A binder for this site on the DUF2493 domain-containing protein from Hymenobacter had to accommodate several kinds of chemistry at once. The largely helical surface mixed aliphatic side chains, which favor burial, with polar amides and histidines, which need hydrogen-bond partners when buried, and with positively charged arginine and lysine.

Target sequence: MKLAVIGSRQAATEAHYQQLARELDALAAARPITLIISGGAVGPDTHCVRYAKARGIPIQIHHPDYQSHGRAAPLVRNQLIINEAEACFALWDGVSKGTGHALRLARKRGLHLIIVVPLP

Starting nanobody (VHH): QWQLVESGGGLVQAGGSLRLSCTASGFRSDILIMGWYRQTAGNEREWVALIDDIDETVYADSVKGRFTISRDNAKNTVYLQMNSLKPEDTAVYYCTALVRLGGRGSHAQYWGQGTPVTVSS

Structure prediction before any mutation:
Amino acid sequence: MKLAVIGSRQAATEAHYQQLARELDALAAARPITLIISGGAVGPDTHCVRYAKARGIPIQIHHPDYQSHGRAAPLVRNQLIINEAEACFALWDGVSKGTGHALRLARKRGLHLIIVVPLP
Amino acid sequence: QWQLVESGGGLVQAGGSLRLSCTASGFRSDILIMGWYRQTAGNEREWVALIDDIDETVYADSVKGRFTISRDNAKNTVYLQMNSLKPEDTAVYYCTALVRLGGRGSHAQYWGQGTPVTVSS
Repeated sequence: MKLAVIGSRQAATEAHYQQLARELDALAAARPITLIISGGAVGPDTHCVRYAKARGIPIQIHHPDYQSHGRAAPLVRNQLIINEAEACFALWDGVSKGTGHALRLARKRGLHLIIVVPLP
Repeated sequence: QWQLVESGGGLVQAGGSLRLSCTASGFRSDILIMGWYRQTAGNEREWVALIDDIDETVYADSVKGRFTISRDNAKNTVYLQMNSLKPEDTAVYYCTALVRLGGRGSHAQYWGQGTPVTVSS
């Protein structure tokens, strides 16, 4: 499955990486991950790049295009991520707006699997 | 045969209002984002306002509180209500649409021809 990985930028520690890796390993055991899709932000977006490289999973990164879209770039980038994904995994503090927007898009799009893991 | 047709531009005095509209037609796939950019002479095109298919909106700081973007899903039409217009709002206003192509992951961004807005002092 093509998996979008999103989350709160404060989820940037080694402990957060190890948590994300455990969750994605469990998910991959149930359904093979064929592509990881990242927004390139700090936190889970970066952690999933490291995870994908360590597991030999193809990765695609949609960086925000601030030159073209200014401060709208994260909104445009989230559309690109969710439009490509079949499933979504979020490591989320429950309040960050960028992850909240991406999760609302995922629900609107009817992704087959949406997993939200709260930050402690 | 896709089209983005803009209307509502023109000449207005400072402090006045205009309403721009843009209708998308001929697209066979979902429109993910619509919105407005503007360009003044000698400058790069700049973002003004966008609205997506879950009605999330975002505005440039220079227009926040004065401009309102909205859309009519039934007509594939986006509106820009421009209030409290200033001479620095003088520009050509371009409609844009981000459209899904074919399967998931494919997309393209389309542009209208532009509608001029002149705000006189």

The structures were generated computationally and the binding outcomes predicted from them, so neither was measured. Numbering is sequential along each chain rather than by an antibody scheme, and all substitutions were in the binder.

## Round 1: positions 56 and 59

The first variant combined E to I at position 56 with Y to N at position 59, both in CDR2. E56 had rested against target L75 and H101 and formed a salt bridge with target R104, while Y59 had made a backbone hydrogen bond to target R71. Predicted binding was unchanged, and the starting design was retained. I56 kept the packing without the salt bridge, and N59 kept the backbone bond, suggesting that neither original side chain was essential.

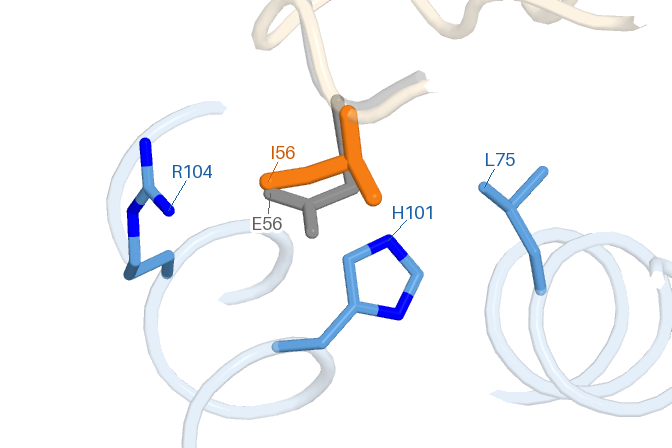
E to I at position 56, with the old side chain in gray, the new one in orange and target L75, H101 and R104 in blue. The close-ups each come from a single predicted structure, whose polar contacts are dashed; the text counts only contacts that most of the models share.

## Round 2: positions 32 and 56

L to Y at position 32, in CDR1, accompanied E to H at position 56. L32 had contacted target N83, and E56 target L75, H101 and R104. The complex was predicted to form less readily, and the pair was dropped. Y32 lay against target Q79 instead, while H56 preserved its packing and hydrogen-bonded to target R104. The bulkier tyrosine may have fitted poorly, but its effect was not isolated.

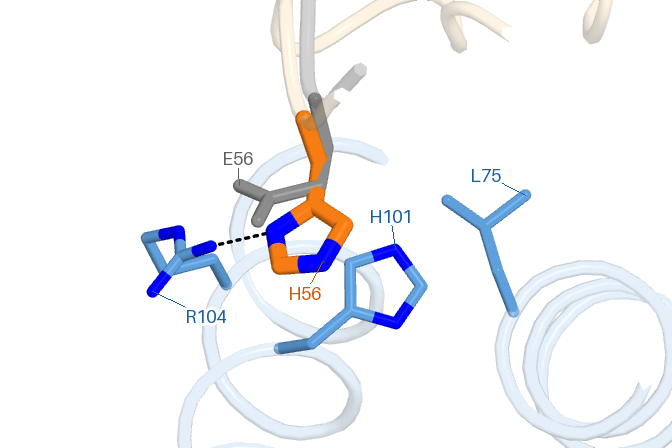
E to H at position 56, beside target L75, H101 and R104.

## Round 3: positions 52 and 53

CDR2 received D to N at position 52 and D to S at position 53. D52 had hydrogen-bonded to target Q79 and H101. D53 had made a hydrogen bond to target Q79, a backbone hydrogen bond to K108 and a salt bridge with R109. The variant was expected to bind far less avidly than the best design so far and was discarded. It could not be placed reliably on the target, so disruption of this polar network was only a plausible explanation.

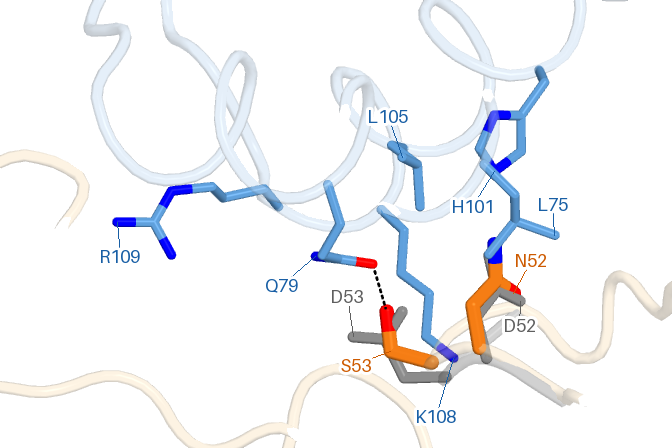
D to N at position 52 and D to S at position 53, with target L75, Q79, H101, L105, K108 and R109.

## Round 4: position 30

D to E at position 30 lengthened a CDR1 residue that had no persistent target contact. Benchmarked against the best design so far, the variant ranked about equally for predicted binding and was not kept. E30 only grazed target R109, apparently too lightly for the opposite charges to matter.

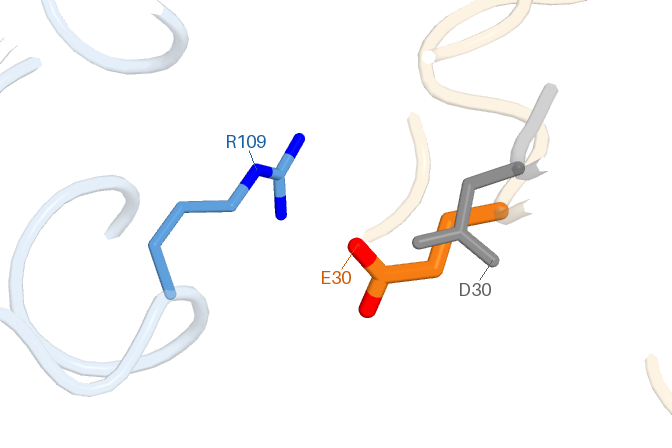
D to E at position 30, near target R109.

## Round 5: position 105

G to S at position 105 altered a CDR3 residue whose backbone had hydrogen-bonded to that of target N83. According to the prediction, the binder was no better or worse at holding the target, and glycine stayed. S105 settled against target E84, perhaps offsetting the lost bond.

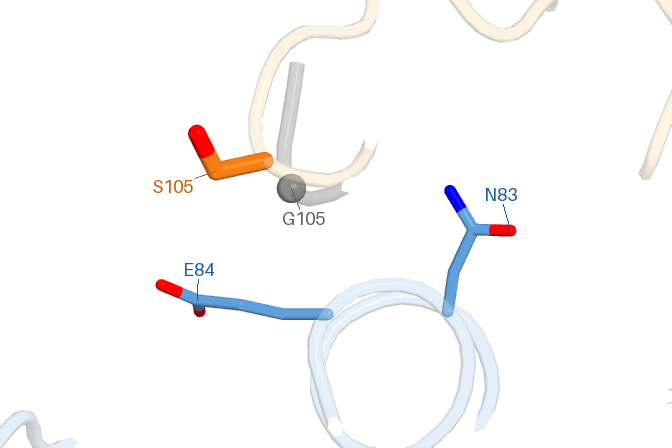
G to S at position 105, with target N83 and E84.

## Round 6: positions 53 and 56

D to S at position 53 was paired with E to N at position 56. D53 had engaged target Q79, K108 and R109, and E56 target L75, H101 and R104. Computed binding was greatly weakened, and neither substitution was adopted. No dependable binding geometry emerged. Removing two acids facing a basic surface might have been responsible, as might serine's shorter reach toward target Q79.

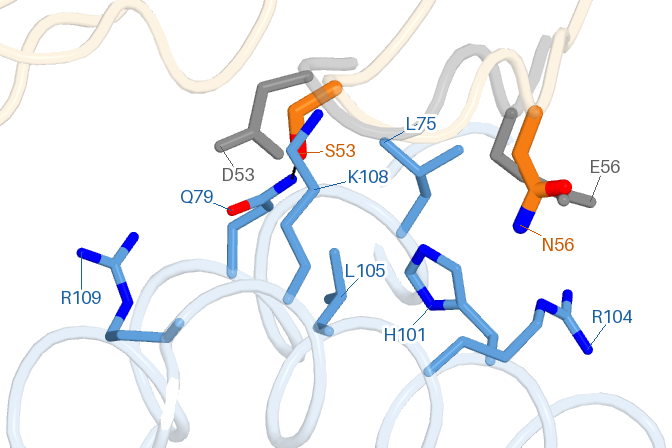
D to S at position 53 and E to N at position 56, with target L75, Q79, H101, R104, L105, K108 and R109.

## Round 7: positions 30 and 56

D to N at position 30 came with E to A at position 56. D30 had lacked a stable partner, whereas E56 had spanned target L75, H101 and R104. The complex was predicted to form about as readily, so the starting design remained. N30 stayed unengaged and A56 merely brushed those three residues, implying that the glutamate contributed little net benefit despite its salt bridge.

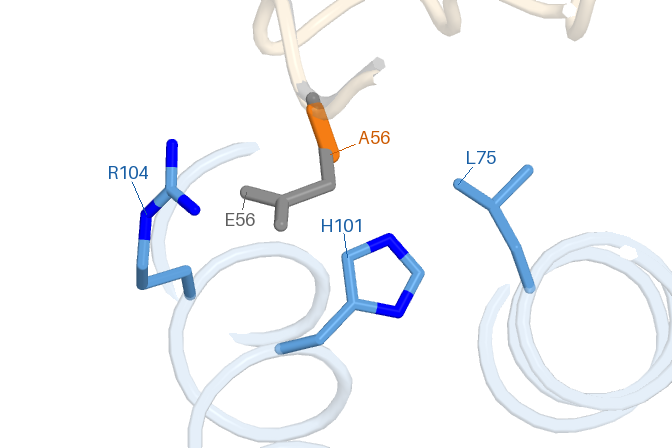
E to A at position 56, facing target L75, H101 and R104.

## Round 8: positions 52 and 104

The substitutions were D to S at position 52 and, in CDR3, R to M at position 104. D52 had bonded to target Q79 and H101, and binder R104 had leaned on target E84. The variant was expected to bind less avidly and was set aside. The nanobody shifted, leaving S52 in marginal contact with target Q79 and M104 with target Q60, while binder I33, W47 and I54 each lost some packing. Loss of the D52 hydrogen bonds was a possible cause, although either substitution could have contributed.

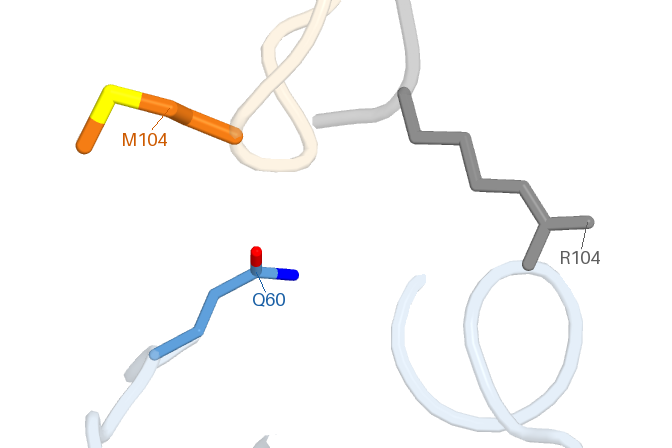
R to M at position 104 near target Q60, with the old binder superimposed on the new pose.

## Round 9: positions 30 and 57

D to E at position 30 returned alongside T to I at position 57, in CDR2. Neither original residue had touched the target consistently. Against the best design so far, the variant ranked higher for predicted binding, and both substitutions were carried forward. Neither new residue made a lasting contact, but neighboring V58 gained packing against target L75. Because E30 alone had been neutral, I57 was probably involved, perhaps by adjusting the local backbone; the contacts offered no direct explanation.

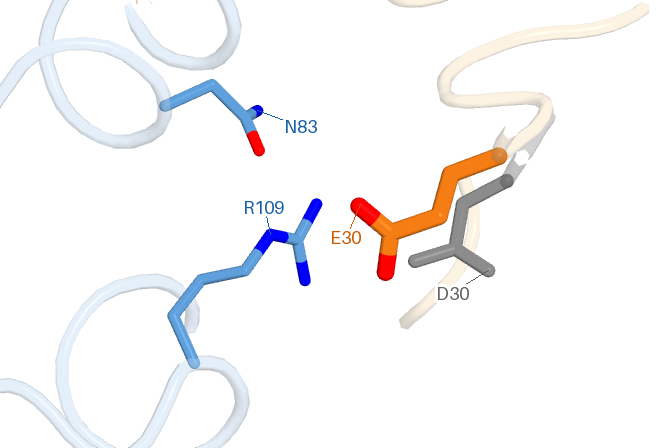
D to E at position 30, with target N83 and R109.

## Round 10: position 54

I to E at position 54 replaced a CDR2 side chain nestled among target H101, R104, L105 and K108. The prediction made the binder far worse at holding the target, and isoleucine was retained. E54 formed a salt bridge with target K108 and still met R104 and L105, but lost H101. Despite its positive charge, this patch seemed to prefer a hydrophobic partner, since arginine and lysine have long nonpolar stems and burying a carboxylate is costly.

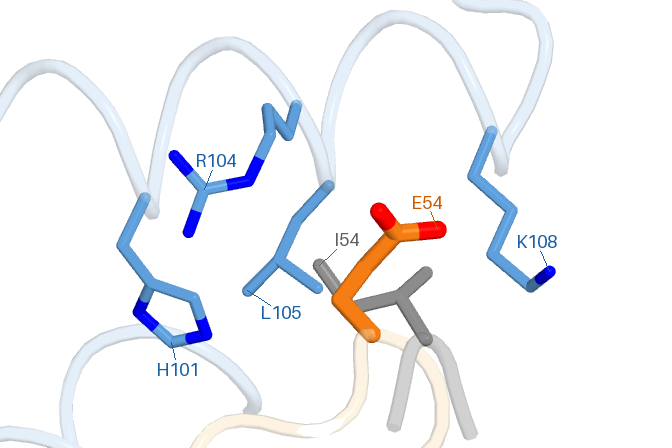
I to E at position 54, among target H101, R104, L105 and K108.

## Round 11: position 52

D to T at position 52 changed only the residue that had hydrogen-bonded to target Q79 and H101. Predicted binding was sharply weakened, and the substitution was rejected. The variant had no trustworthy placement from which to read contacts. Threonine, branched and uncharged, presumably could not bridge the two partners as aspartate had.

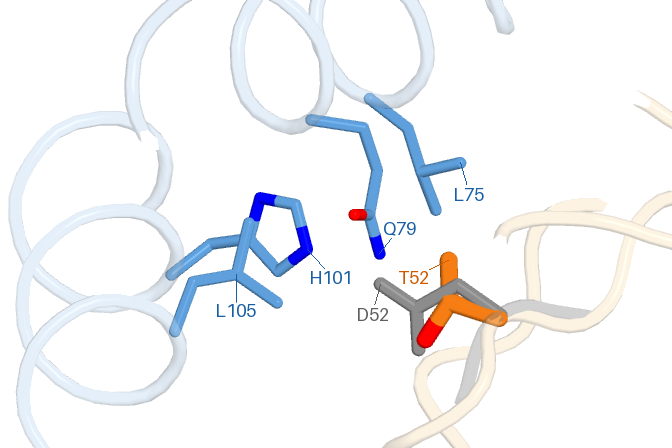
D to T at position 52, overlaid on the earlier design's pose, with target L75, Q79, H101 and L105.

## Round 12: position 56

E to T at position 56 replaced the acid that had paired with target R104 and lain across L75 and H101. The modelled complex was expected to form about as readily, and glutamate stayed. T56 kept the packing alone, again suggesting that the salt bridge was dispensable.

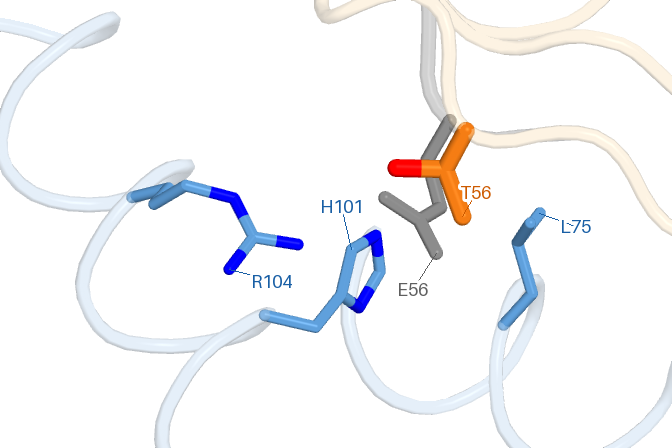
E to T at position 56, with target L75, H101 and R104.

## Round 13: position 53

D to N at position 53 neutralized a residue that had hydrogen-bonded to target Q79 and formed a salt bridge with R109. The variant was expected to bind more avidly and became the best design so far. N53 kept the hydrogen bond but not the salt bridge. In CDR3, R100 and G105 gained hydrogen bonds with target N83, R100 packed against target R109, and binder R104 left target E84. The amide probably preserved the useful reach of aspartate while allowing CDR3 to settle differently.

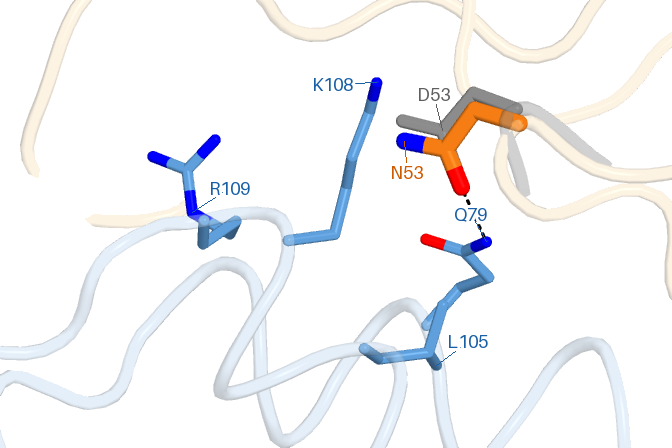
D to N at position 53, with target Q79, L105, K108 and R109.

## Round 14: positions 58 and 106

V to W at position 58, in CDR2, joined S to L at position 106, in CDR3. V58 had touched target A72 and L75, and S106 had made a backbone hydrogen bond to target N83. The variant ranked far below the best design so far for predicted binding and was dropped. Both new residues kept those contacts, but binder L50 lost target A72. Tryptophan may have crowded this region, though the leucine could not be excluded as a cause.

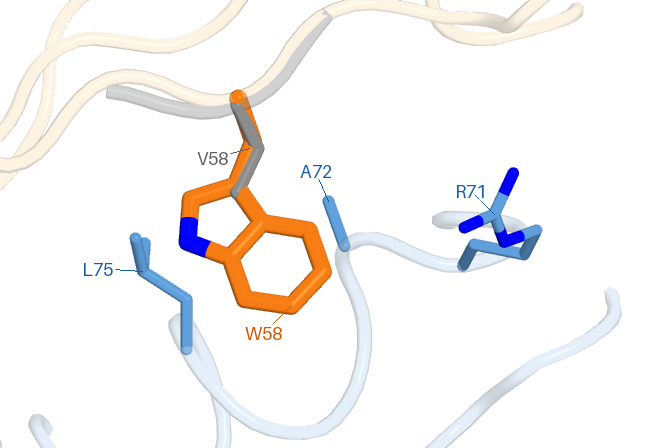
V to W at position 58, beside target R71, A72 and L75.

## Round 15: positions 54 and 107

I to S at position 54 was combined with H to W at position 107, in CDR3. I54 had contacted target H101, R104, L105 and K108, and H107 target L80. By the prediction, the binder became much worse at holding the target, and neither substitution was kept. S54 only skimmed its patch, W107 still met target L80, and binder R100 and G105 lost hydrogen bonds to target N83. Reduced hydrophobic packing at position 54 would agree with round 10, although tryptophan may also have disturbed CDR3.

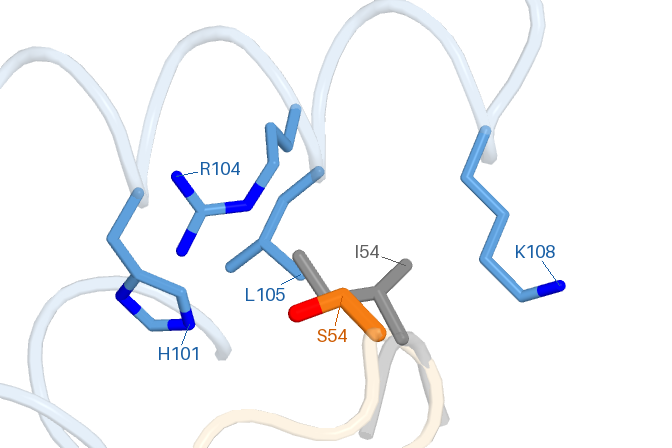
I to S at position 54, with target H101, R104, L105 and K108.

## Round 16: positions 58 and 107

V to A at position 58 accompanied H to S at position 107. V58 had rested on target A72 and L75, and H107 on target L80. Computed binding improved relative to the best design so far, and both substitutions were carried forward. A58 retained only target A72, while S107 lightly touched target L80 and N83. The reduced contacts did not explain the gain, though smaller side chains may have eased the overall fit.

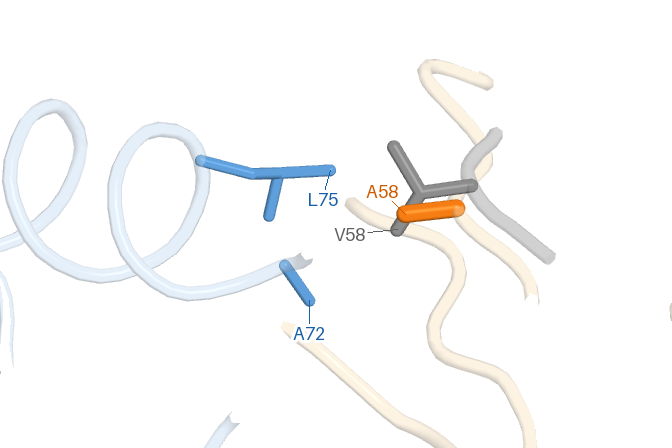
V to A at position 58, with target A72 and L75.

## Round 17: positions 32 and 100

L to F at position 32 was paired with R to E at position 100. L32 had made a backbone hydrogen bond to target Q79 and touched N83. R100 had hydrogen-bonded to target N83 and packed against both it and the like-charged R109. The complex was predicted to form far less readily, and the pair was discarded. F32 contacted target Q79 and N83, and E100 formed a salt bridge with target R109 but gave up N83. Binder D52 and G105 also lost their bonds to target Q79 and N83, respectively. The new charge pair apparently could not compensate for the disrupted hydrogen bonds.

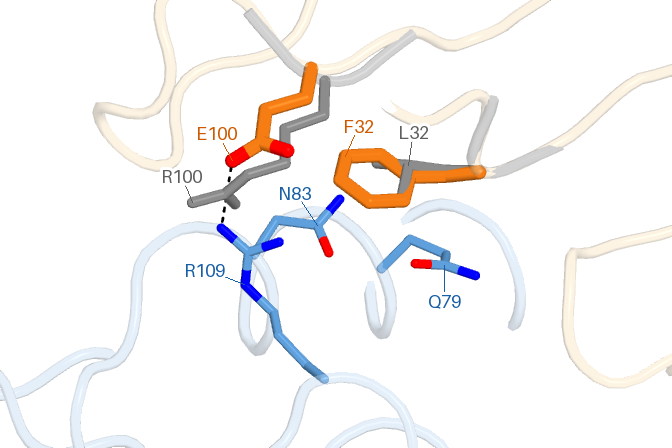
L to F at position 32 and R to E at position 100, with target Q79, N83 and R109.

## Round 18: positions 33 and 109

I to G at position 33, in CDR1, came with Q to F at position 109, in CDR3. I33 had covered target L75, V76 and Q79, whereas Q109 had scarcely reached target H69. The variant was expected to bind less avidly and was not adopted. G33 had no stable contact, while F109 lay against target H69 and V76. The added aromatic packing probably failed to replace what isoleucine had supplied.

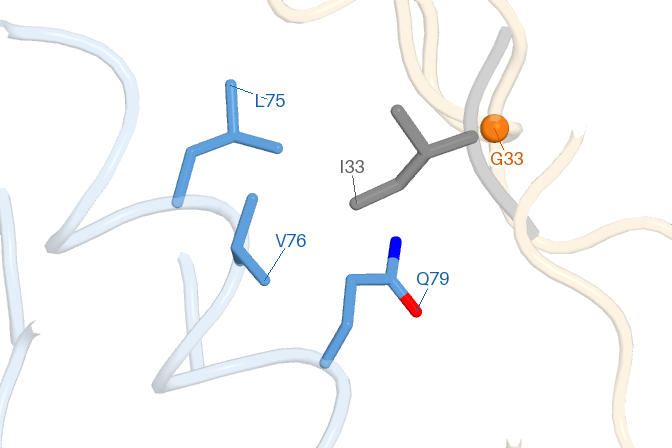
I to G at position 33, facing target L75, V76 and Q79.

## The resulting design and the target's preferences

The best design overall came from round 16 and ranked far above the start for predicted binding, with a confidently modelled interface. Its new residues were E30, N53, I57, A58 and S107.

Final sequence: QWQLVESGGGLVQAGGSLRLSCTASGFRSEILIMGWYRQTAGNEREWVALIDNIDEIAYADSVKGRFTISRDNAKNTVYLQMNSLKPEDTAVYYCTALVRLGGRGSSAQYWGQGTPVTVSS

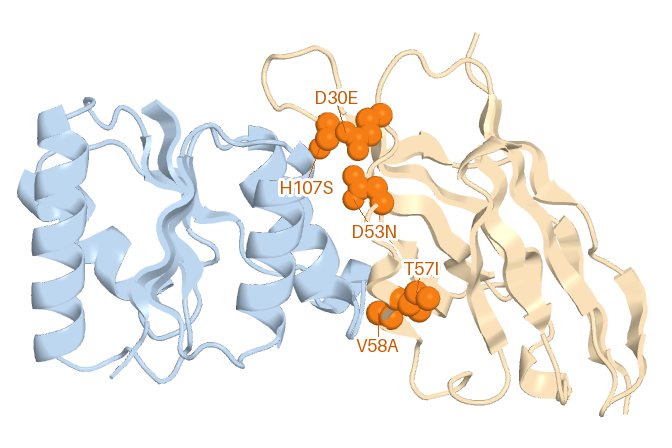
The whole final complex, with the target in pale blue, the binder in pale orange and side chains that differ from the start as orange spheres.

The predictions favored a polar center flanked by hydrophobic packing. At the center, binder D52 bridged target Q79 and H101, and a neutral amide at position 53 served better than an acid. Hydrophobic I54 covered target H101, R104, L105 and K108, while I33 covered target L75 and V76. R100 and the CDR3 backbone held target N83, although the evidence for I33 and R100 came from paired substitutions. Framework residues Y37, W47 and D61, never varied, engaged the target from H69 to A72.

Small residues at positions 58 and 107 were favored together, as was I57 alongside E30, while position 56 tolerated several uncharged side chains. The predictions disfavored replacing D52 or making position 54 polar, and every paired variant with an aromatic residue at position 32 or 58 fared worse. Above all, they argued against gaining a salt bridge to this basic surface at the expense of existing packing or hydrogen bonds.